# Side-chain swaps in a minibinder for a phage integrase domain

The target was the N-terminal SAM-like domain of a phage integrase from Thiothrix. Its binding site combined a helical surface, bearing aromatic and charged side chains, with a long loop rich in arginine, glycine and proline.

Target sequence: MNIKSLLERSVPGAKSTLNAHLKRATQLAQAIHAHYPCKTPYQWQAKHLRWYLETQTSSLANATRYDYWRTCRAVADALGKWPDWEPHLRGDWNHHPTRGLGGRPPKLTNRQKKH

Starting 94-residue minibinder: MAKVRVREYKGDDVIFAFVYKKDDYKVRATIYIKKNKLFMIVYDEDDPREYELTSDIIIDLIEELLEIREEVPEEEREKLNELIKALKDFLKKQ

In silico complex, binder last:
């Protein structure tokens, strides 16, 4: 399964959001393949995504680094790995550059069931 | 029946990864302690949101987790109980 099919399963919302993730995911997949010769995302471990965030985005703007972290999350989620990988993918990049903390979190289970 | 996955990560900070799934609904959260403050990141959107968990929010969260515990199979409850205990222990330090 290629990166496009993987992300189409995991990214909710508008097609422009999916396309932005696809562009970033293509870049990270190419870099990982060149450095770790992993040909598919199913061969990835958290260390591959962390290597990318840490070394390959270090010169980019903070907003762009955050966007790559969001793409890493989308890929890891599609692979069913996000809970296991998330602690390893924290760093300078996983905070929104201008948005502060939210107020009161929503209920985790109550998304208002539709009838 | 709902499913829950809770994972604890030990290191400089205590970190819990929480996943709740029921039918087509799925939410993920990370709960962590940093500098004697408790935080939660909720991944229910493409652009996740982060919250500081004040004492009244932690109390509400514990109540919600107890409700979730009633929805899940007994074999999944041990790690959920560990998360609840960690939250209660944090409250005692406040």

The binder faced this site with its strands, a loop and a helix. Each mutant was compared with the baseline, meaning the best design up to that point. All structures and binding effects described here were computed, and would need confirming by experiment.

## Y9->Q, V19->T and Y51->M

Together, Y9->Q, V19->T and Y51->M were predicted to impair binding severely. In the baseline, binder Y9 and V19 met the target around P83, while binder Y51 lay along target G102 and R104 to P106. The mutant could not be placed reliably. Losing two aromatic rings may have mattered, but no swap was isolated.

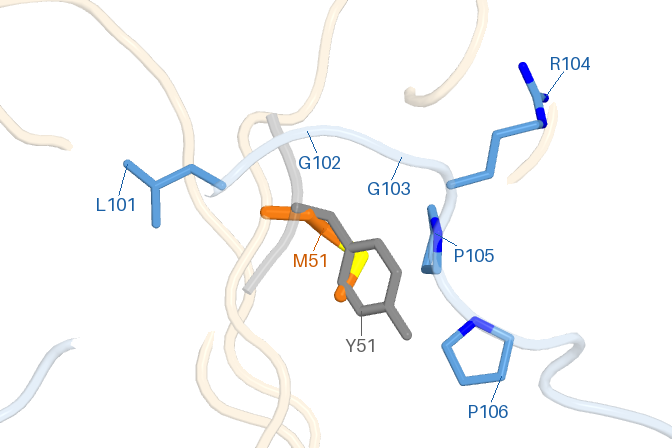
Y51->M beside target L101 to P106, with the old side chain gray, the new one orange and target residues blue. In every panel, a dashed line is a polar contact in that particular model; the text counts only contacts that most of the models share.

## Y25->F

The Y25->F swap was expected to enhance affinity, and it entered the baseline. The tyrosine had contacted target L108, T109 and R111 and hydrogen-bonded to the L108 backbone. Phenylalanine, lacking the hydroxyl, rested against target N110. Binder V42, L53 and L61 also gained contacts with target P106, P105 and L108, respectively, suggesting that the target loop settled more snugly.

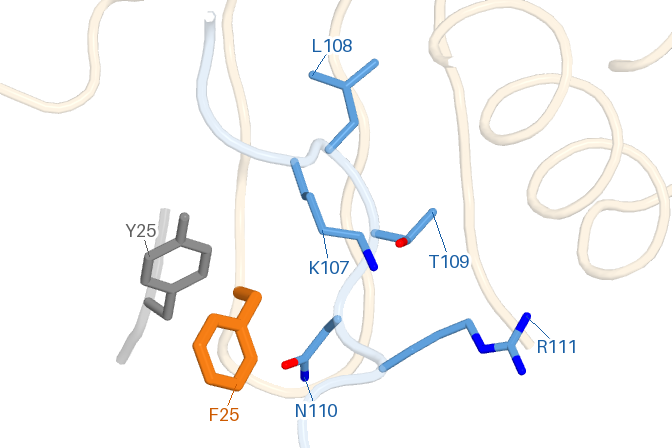
Y25->F beside target K107 to R111.

## D46->Y

Predicted affinity was far lower with D46->Y. In the binder's loop, the aspartate had formed salt bridges with target R70 and R73 and a hydrogen bond with target H21. A bulky, neutral ring probably suited this positive patch poorly, though the mutant gave no dependable complex to inspect.

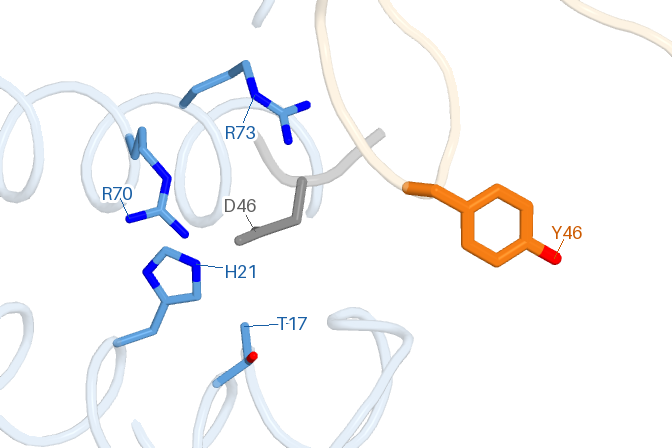
D46->Y overlaid on the baseline pose, near target T17, H21, R70 and R73.

## D46->Q

D46->Q was predicted to impair binding greatly, leaving the binder's position uncertain. Glutamine is slimmer than tyrosine and can form hydrogen bonds, yet it cannot replace salt bridges to target R70 and R73. Both results pointed to a need for aspartate's charge, its short reach, or both.

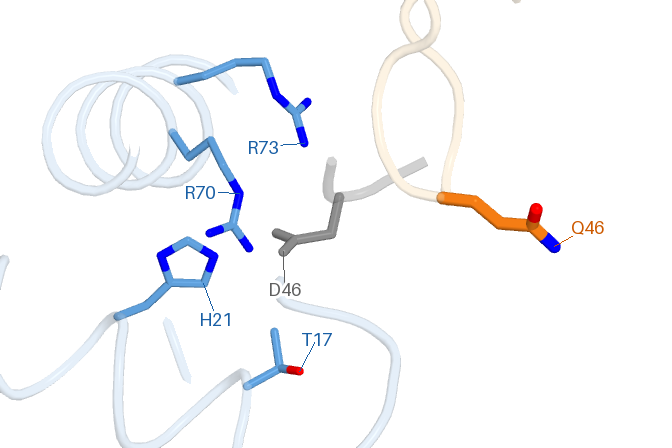
D46->Q overlaid on the baseline pose, near target T17, H21, R70 and R73.

## I57->L

In the binder's helix, I57->L was expected to reduce affinity. Both isomers lay against target R104 and P105, so the contacts did not explain the loss.

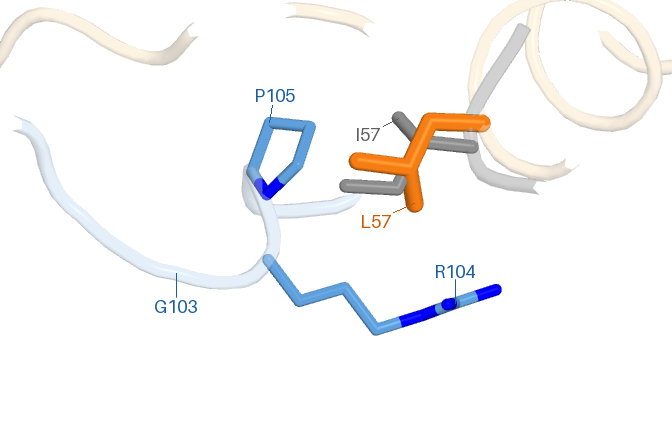
I57->L beside target G103, R104 and P105.

## I68->S

Predicted affinity was essentially unchanged by I68->S, and the baseline kept isoleucine. Either residue at this helix position touched target T109, suggesting that a large hydrophobic group was unnecessary. Elsewhere, binder Y20 gained a contact with target T109 while binder L53 lost one with target P105.

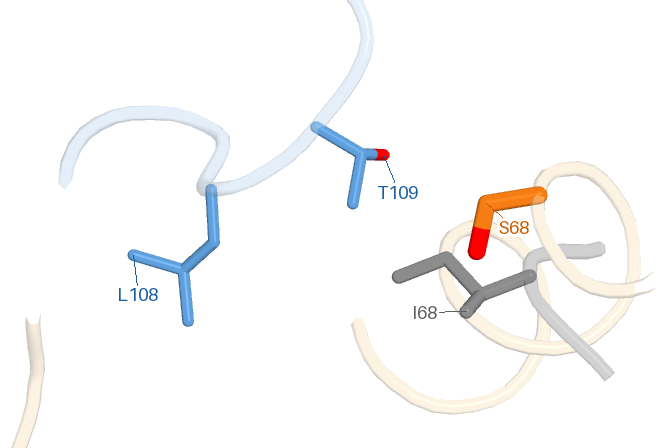
I68->S beside target L108 and T109.

## Y32->W, M40->Y and L53->V

The mutant carrying Y32->W, M40->Y and L53->V had much lower predicted affinity. On the binder's strands, Y32 had met target R90, M40 had met target P105 and L108, and L53 had shared P105. No convincing complex emerged. Larger rings may have crowded the interface, or the shorter valine may have left a gap.

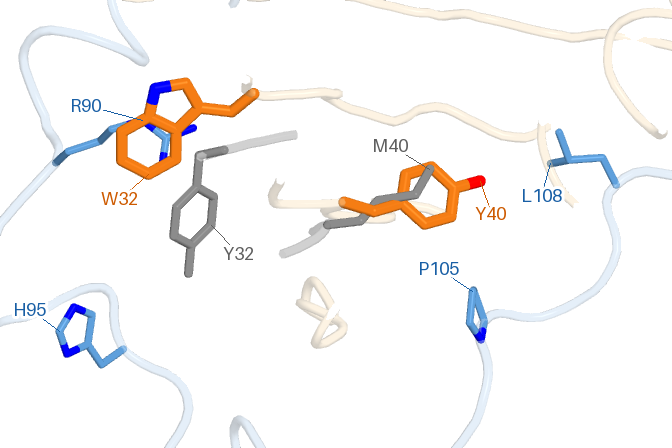
M40->Y and Y32->W with target R90, H95, P105 and L108.

## E45->D, E50->Y and Y51->R

Combining E45->D, E50->Y and Y51->R was expected to reduce affinity sharply. The backbone of binder E45 had hydrogen-bonded to target R73. Binder E50 had bonded to target H95 and G102, and binder Y51 had lined the adjoining loop. Placing arginine near target R104 could have caused repulsion, but three swaps and an unresolved pose left the cause open.

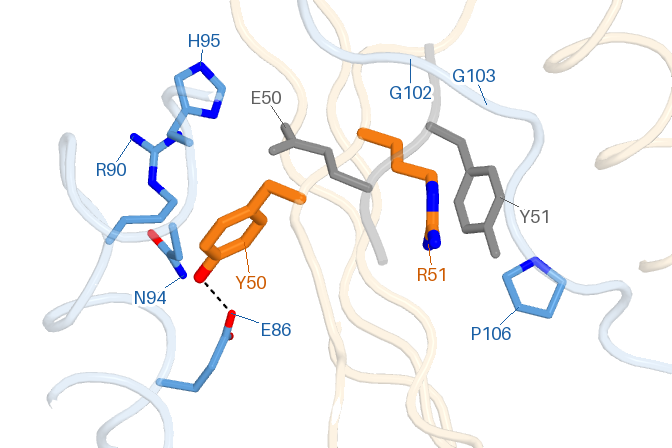
Y51->R and E50->Y with target residues including H95, G102 and P106.

## Y43->E and E52->R

Y43->E with E52->R was predicted to impair binding heavily, and the mutant had no well-defined placement. Binder Y43 had nestled against target W69, R73 and W82, whereas binder E52 only grazed target L101. Removing the ring therefore seemed the likelier cause, although this pair could not establish it.

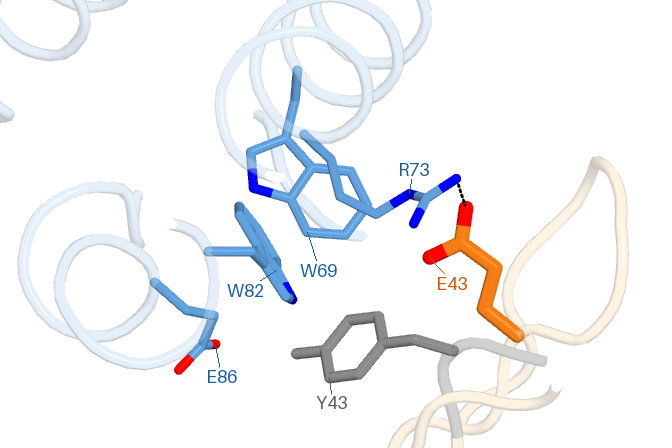
Y43->E among target W69, R73, W82 and E86.

## P48->A

Predicted affinity was lower after P48->A. Alanine preserved the packing on target W69 and the backbone hydrogen bond to target R99, and added one to target Y66. Neighbouring contacts shifted: new backbone bonds reached target R73, but binder D46 and R49 lost packing on target H21 and R99. Proline's rigid ring may have held the binder's loop in a more favorable shape.

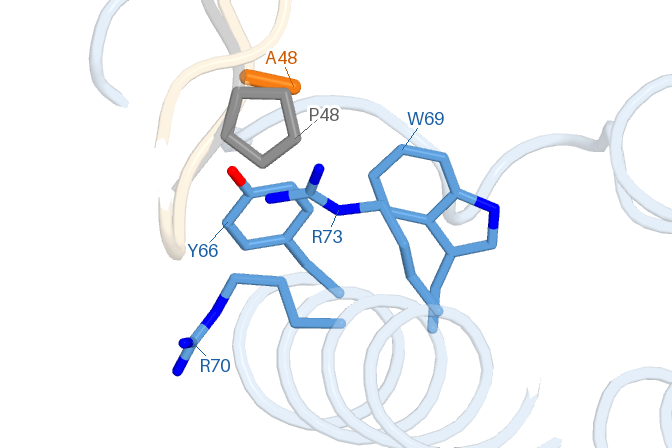
P48->A beside target Y66, W69, R70 and R73.

## Y43->Q

On its own, Y43->Q was expected to reduce affinity greatly, and it yielded no trustworthy pose. Since glutamine is neutral, replacing this tyrosine was costly even without an added charge. The patch formed by target W69, R73 and W82 apparently favored a broad aromatic partner.

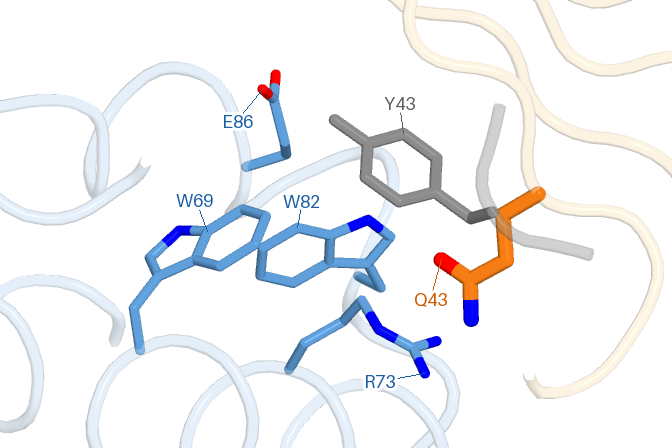
Y43->Q overlaid on the baseline pose, among target W69, R73, W82 and E86.

## E52->D

The strand swap E52->D was predicted to impair binding. Aspartate kept the charge and packed against target L101, which glutamate had only brushed. That contact offered no explanation, though aspartate's weaker preference for strands might have contributed.

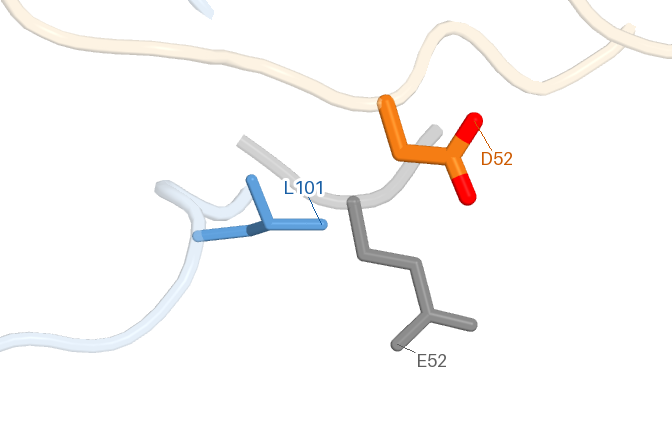
E52->D beside target L101.

## D46->Y and E64->T

With D46->Y and E64->T, predicted affinity was far lower and the binding arrangement was uncertain. Binder E64 had reached from the helix to hydrogen-bond with target L108 and T109, a span threonine might not cover. However, D46->Y alone had already caused a large predicted loss, so the effect of E64->T remained unknown.

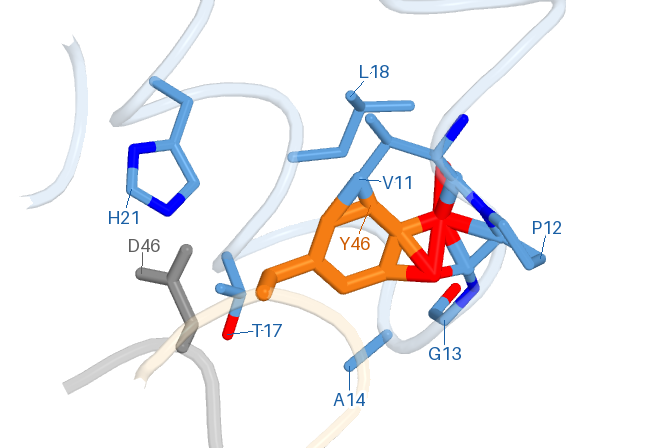
D46->Y near target V11 to A14, T17, L18 and H21.

## D47->R

The charge reversal D47->R was expected to reduce affinity steeply. Binder D47 had hydrogen-bonded to target Y66 and formed a salt bridge with target R99. The mutant could not be positioned with confidence, but arginine would plausibly have been repelled by this basic surface.

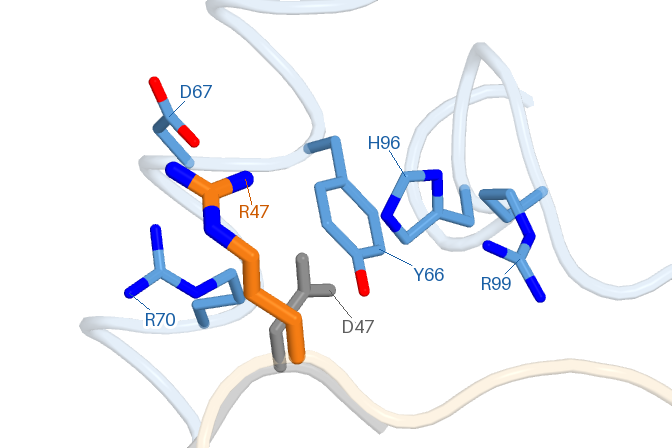
D47->R among target Y66, D67, R70, H96 and R99.

## A17->Y and T30->S

A17->Y together with T30->S was predicted to improve binding, and both swaps joined Y25->F in the baseline. Binder A17 had scarcely reached target P83, whereas tyrosine lay against both W82 and P83. On the next strand, serine hydrogen-bonded to target E86, where threonine had only packed. Either the wider aromatic contact or the polar bond could have supplied the gain.

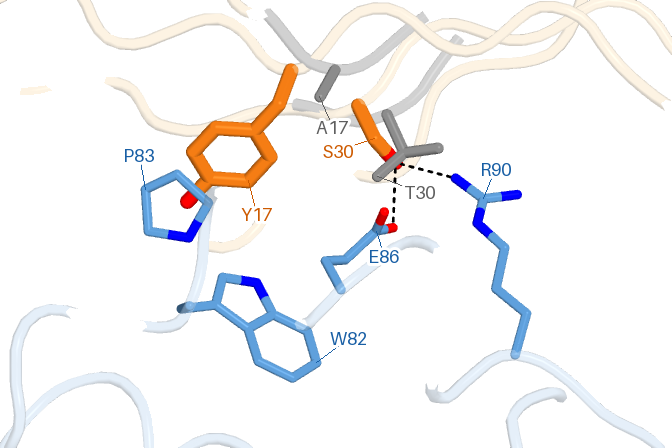
T30->S and A17->Y with target W82, P83, E86 and R90.

## P48->G

The P48->G mutant had much lower predicted affinity. Glycine retained the backbone bond to target R99 but lost the bond to target Y66 and the packing on target W69. Alanine had cost less in an earlier baseline, consistent with this position benefiting from both stiffness and a side chain to pack with.

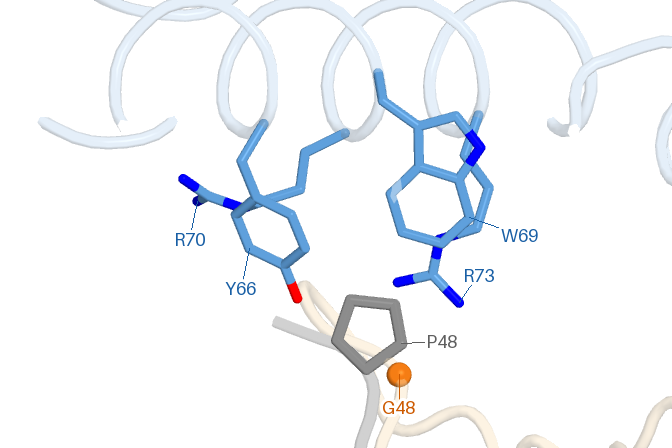
P48->G beside target Y66, W69, R70 and R73.

## V27->R

V27->R was expected to enhance affinity and was carried forward. From its strand, valine had touched only target L108. Arginine kept that contact, reached target P106 and hydrogen-bonded to the backbone of target K107. Its long hydrocarbon stem and hydrogen-donating tip probably suited this stretch despite the positive charges nearby.

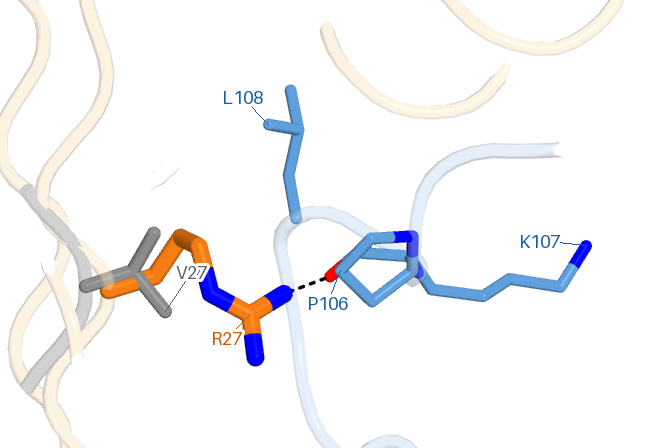
V27->R beside target P106, K107 and L108.

## P48->A and I57->E

Pairing P48->A with I57->E was predicted to impair binding severely. Binder position 48 lost its backbone bond to target R99, and position 57 stopped packing on target R104, despite glutamate's complementary charge. Binder Y43 and D46 also lost some contacts. P48->A had been unfavorable before, but its share of this larger loss was unclear.

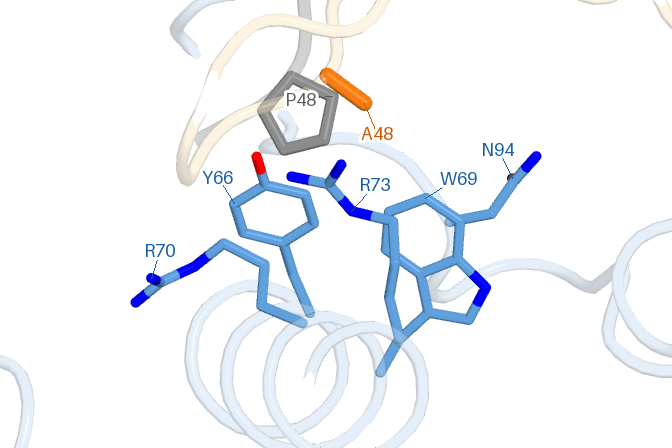
P48->A with target Y66, W69, R70, R73 and N94.

## A29->V, I57->Q and L61->I

Predicted affinity was higher with A29->V, I57->Q and L61->I, and this mutant became the baseline. Valine reached target L108, whereas alanine had made no lasting target contact, and binder I61 maintained the packing on that leucine. Binder Q57 touched target P105 but no longer R104, which also lost its salt bridges to binder D56 and D60. Fuller enclosure of target L108 may have outweighed these losses, although none of the swaps was tested alone.

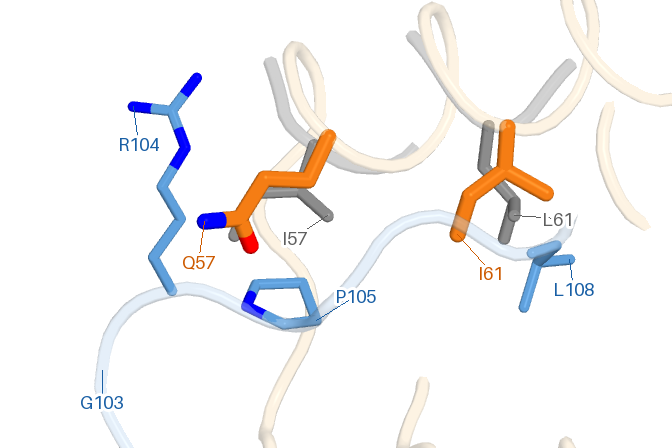
I57->Q and L61->I with target G103, R104, P105 and L108.

## The design with A17->Y, Y25->F, V27->R, A29->V, T30->S, I57->Q and L61->I

The best design overall carried these seven swaps, and its predicted affinity was far higher than that of the starting binder. Its interface was modelled with confidence.

Final sequence: MAKVRVREYKGDDVIFYFVYKKDDFKRRVSIYIKKNKLFMIVYDEDDPREYELTSDQIIDIIEELLEIREEVPEEEREKLNELIKALKDFLKKQ

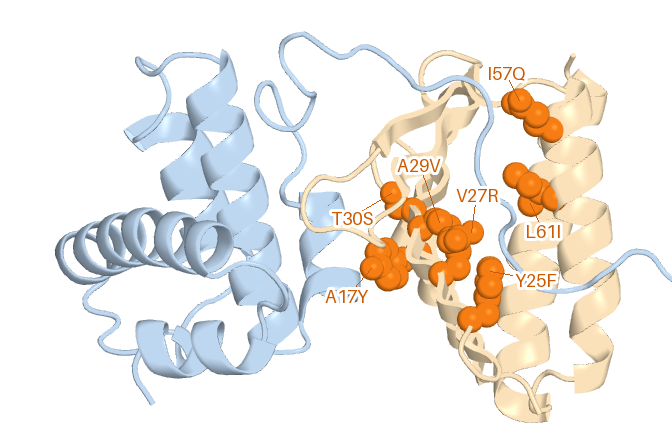
The final complex, with the target pale blue, the binder pale orange and side chains that differ from the start shown as orange spheres.

Against the target's helical surface, the predictions favored an acidic, conformationally restrained binder loop. It offered aspartate at 46 to target H21 and R70, aspartate at 47 to target Y66 and R99, and proline at 48 to target W69, with tyrosine at 43 against target W69 and W82. Nearby, binder Y17 and S30 were favored as a pair, covering target W82 and P83 and hydrogen-bonding to target E86.

Along the target's long loop, the predictions favored nonpolar side chains around L108, supplied by binder F18, F25, V29, M40 and I61, with binder R27 adding a bond to the target backbone. Binder E50, Y51 and E64 also held this loop in the model, though their individual worth was not isolated. Binder position 68 tolerated a small polar residue.

The swaps to avoid, by these predictions, were those that removed the negative charge at binder 46 or 47, the aromatic ring at 43 or the proline at 48. Even the conservative I57->L and E52->D lowered predicted affinity, so similar chemistry and preserved contacts did not guarantee a harmless swap.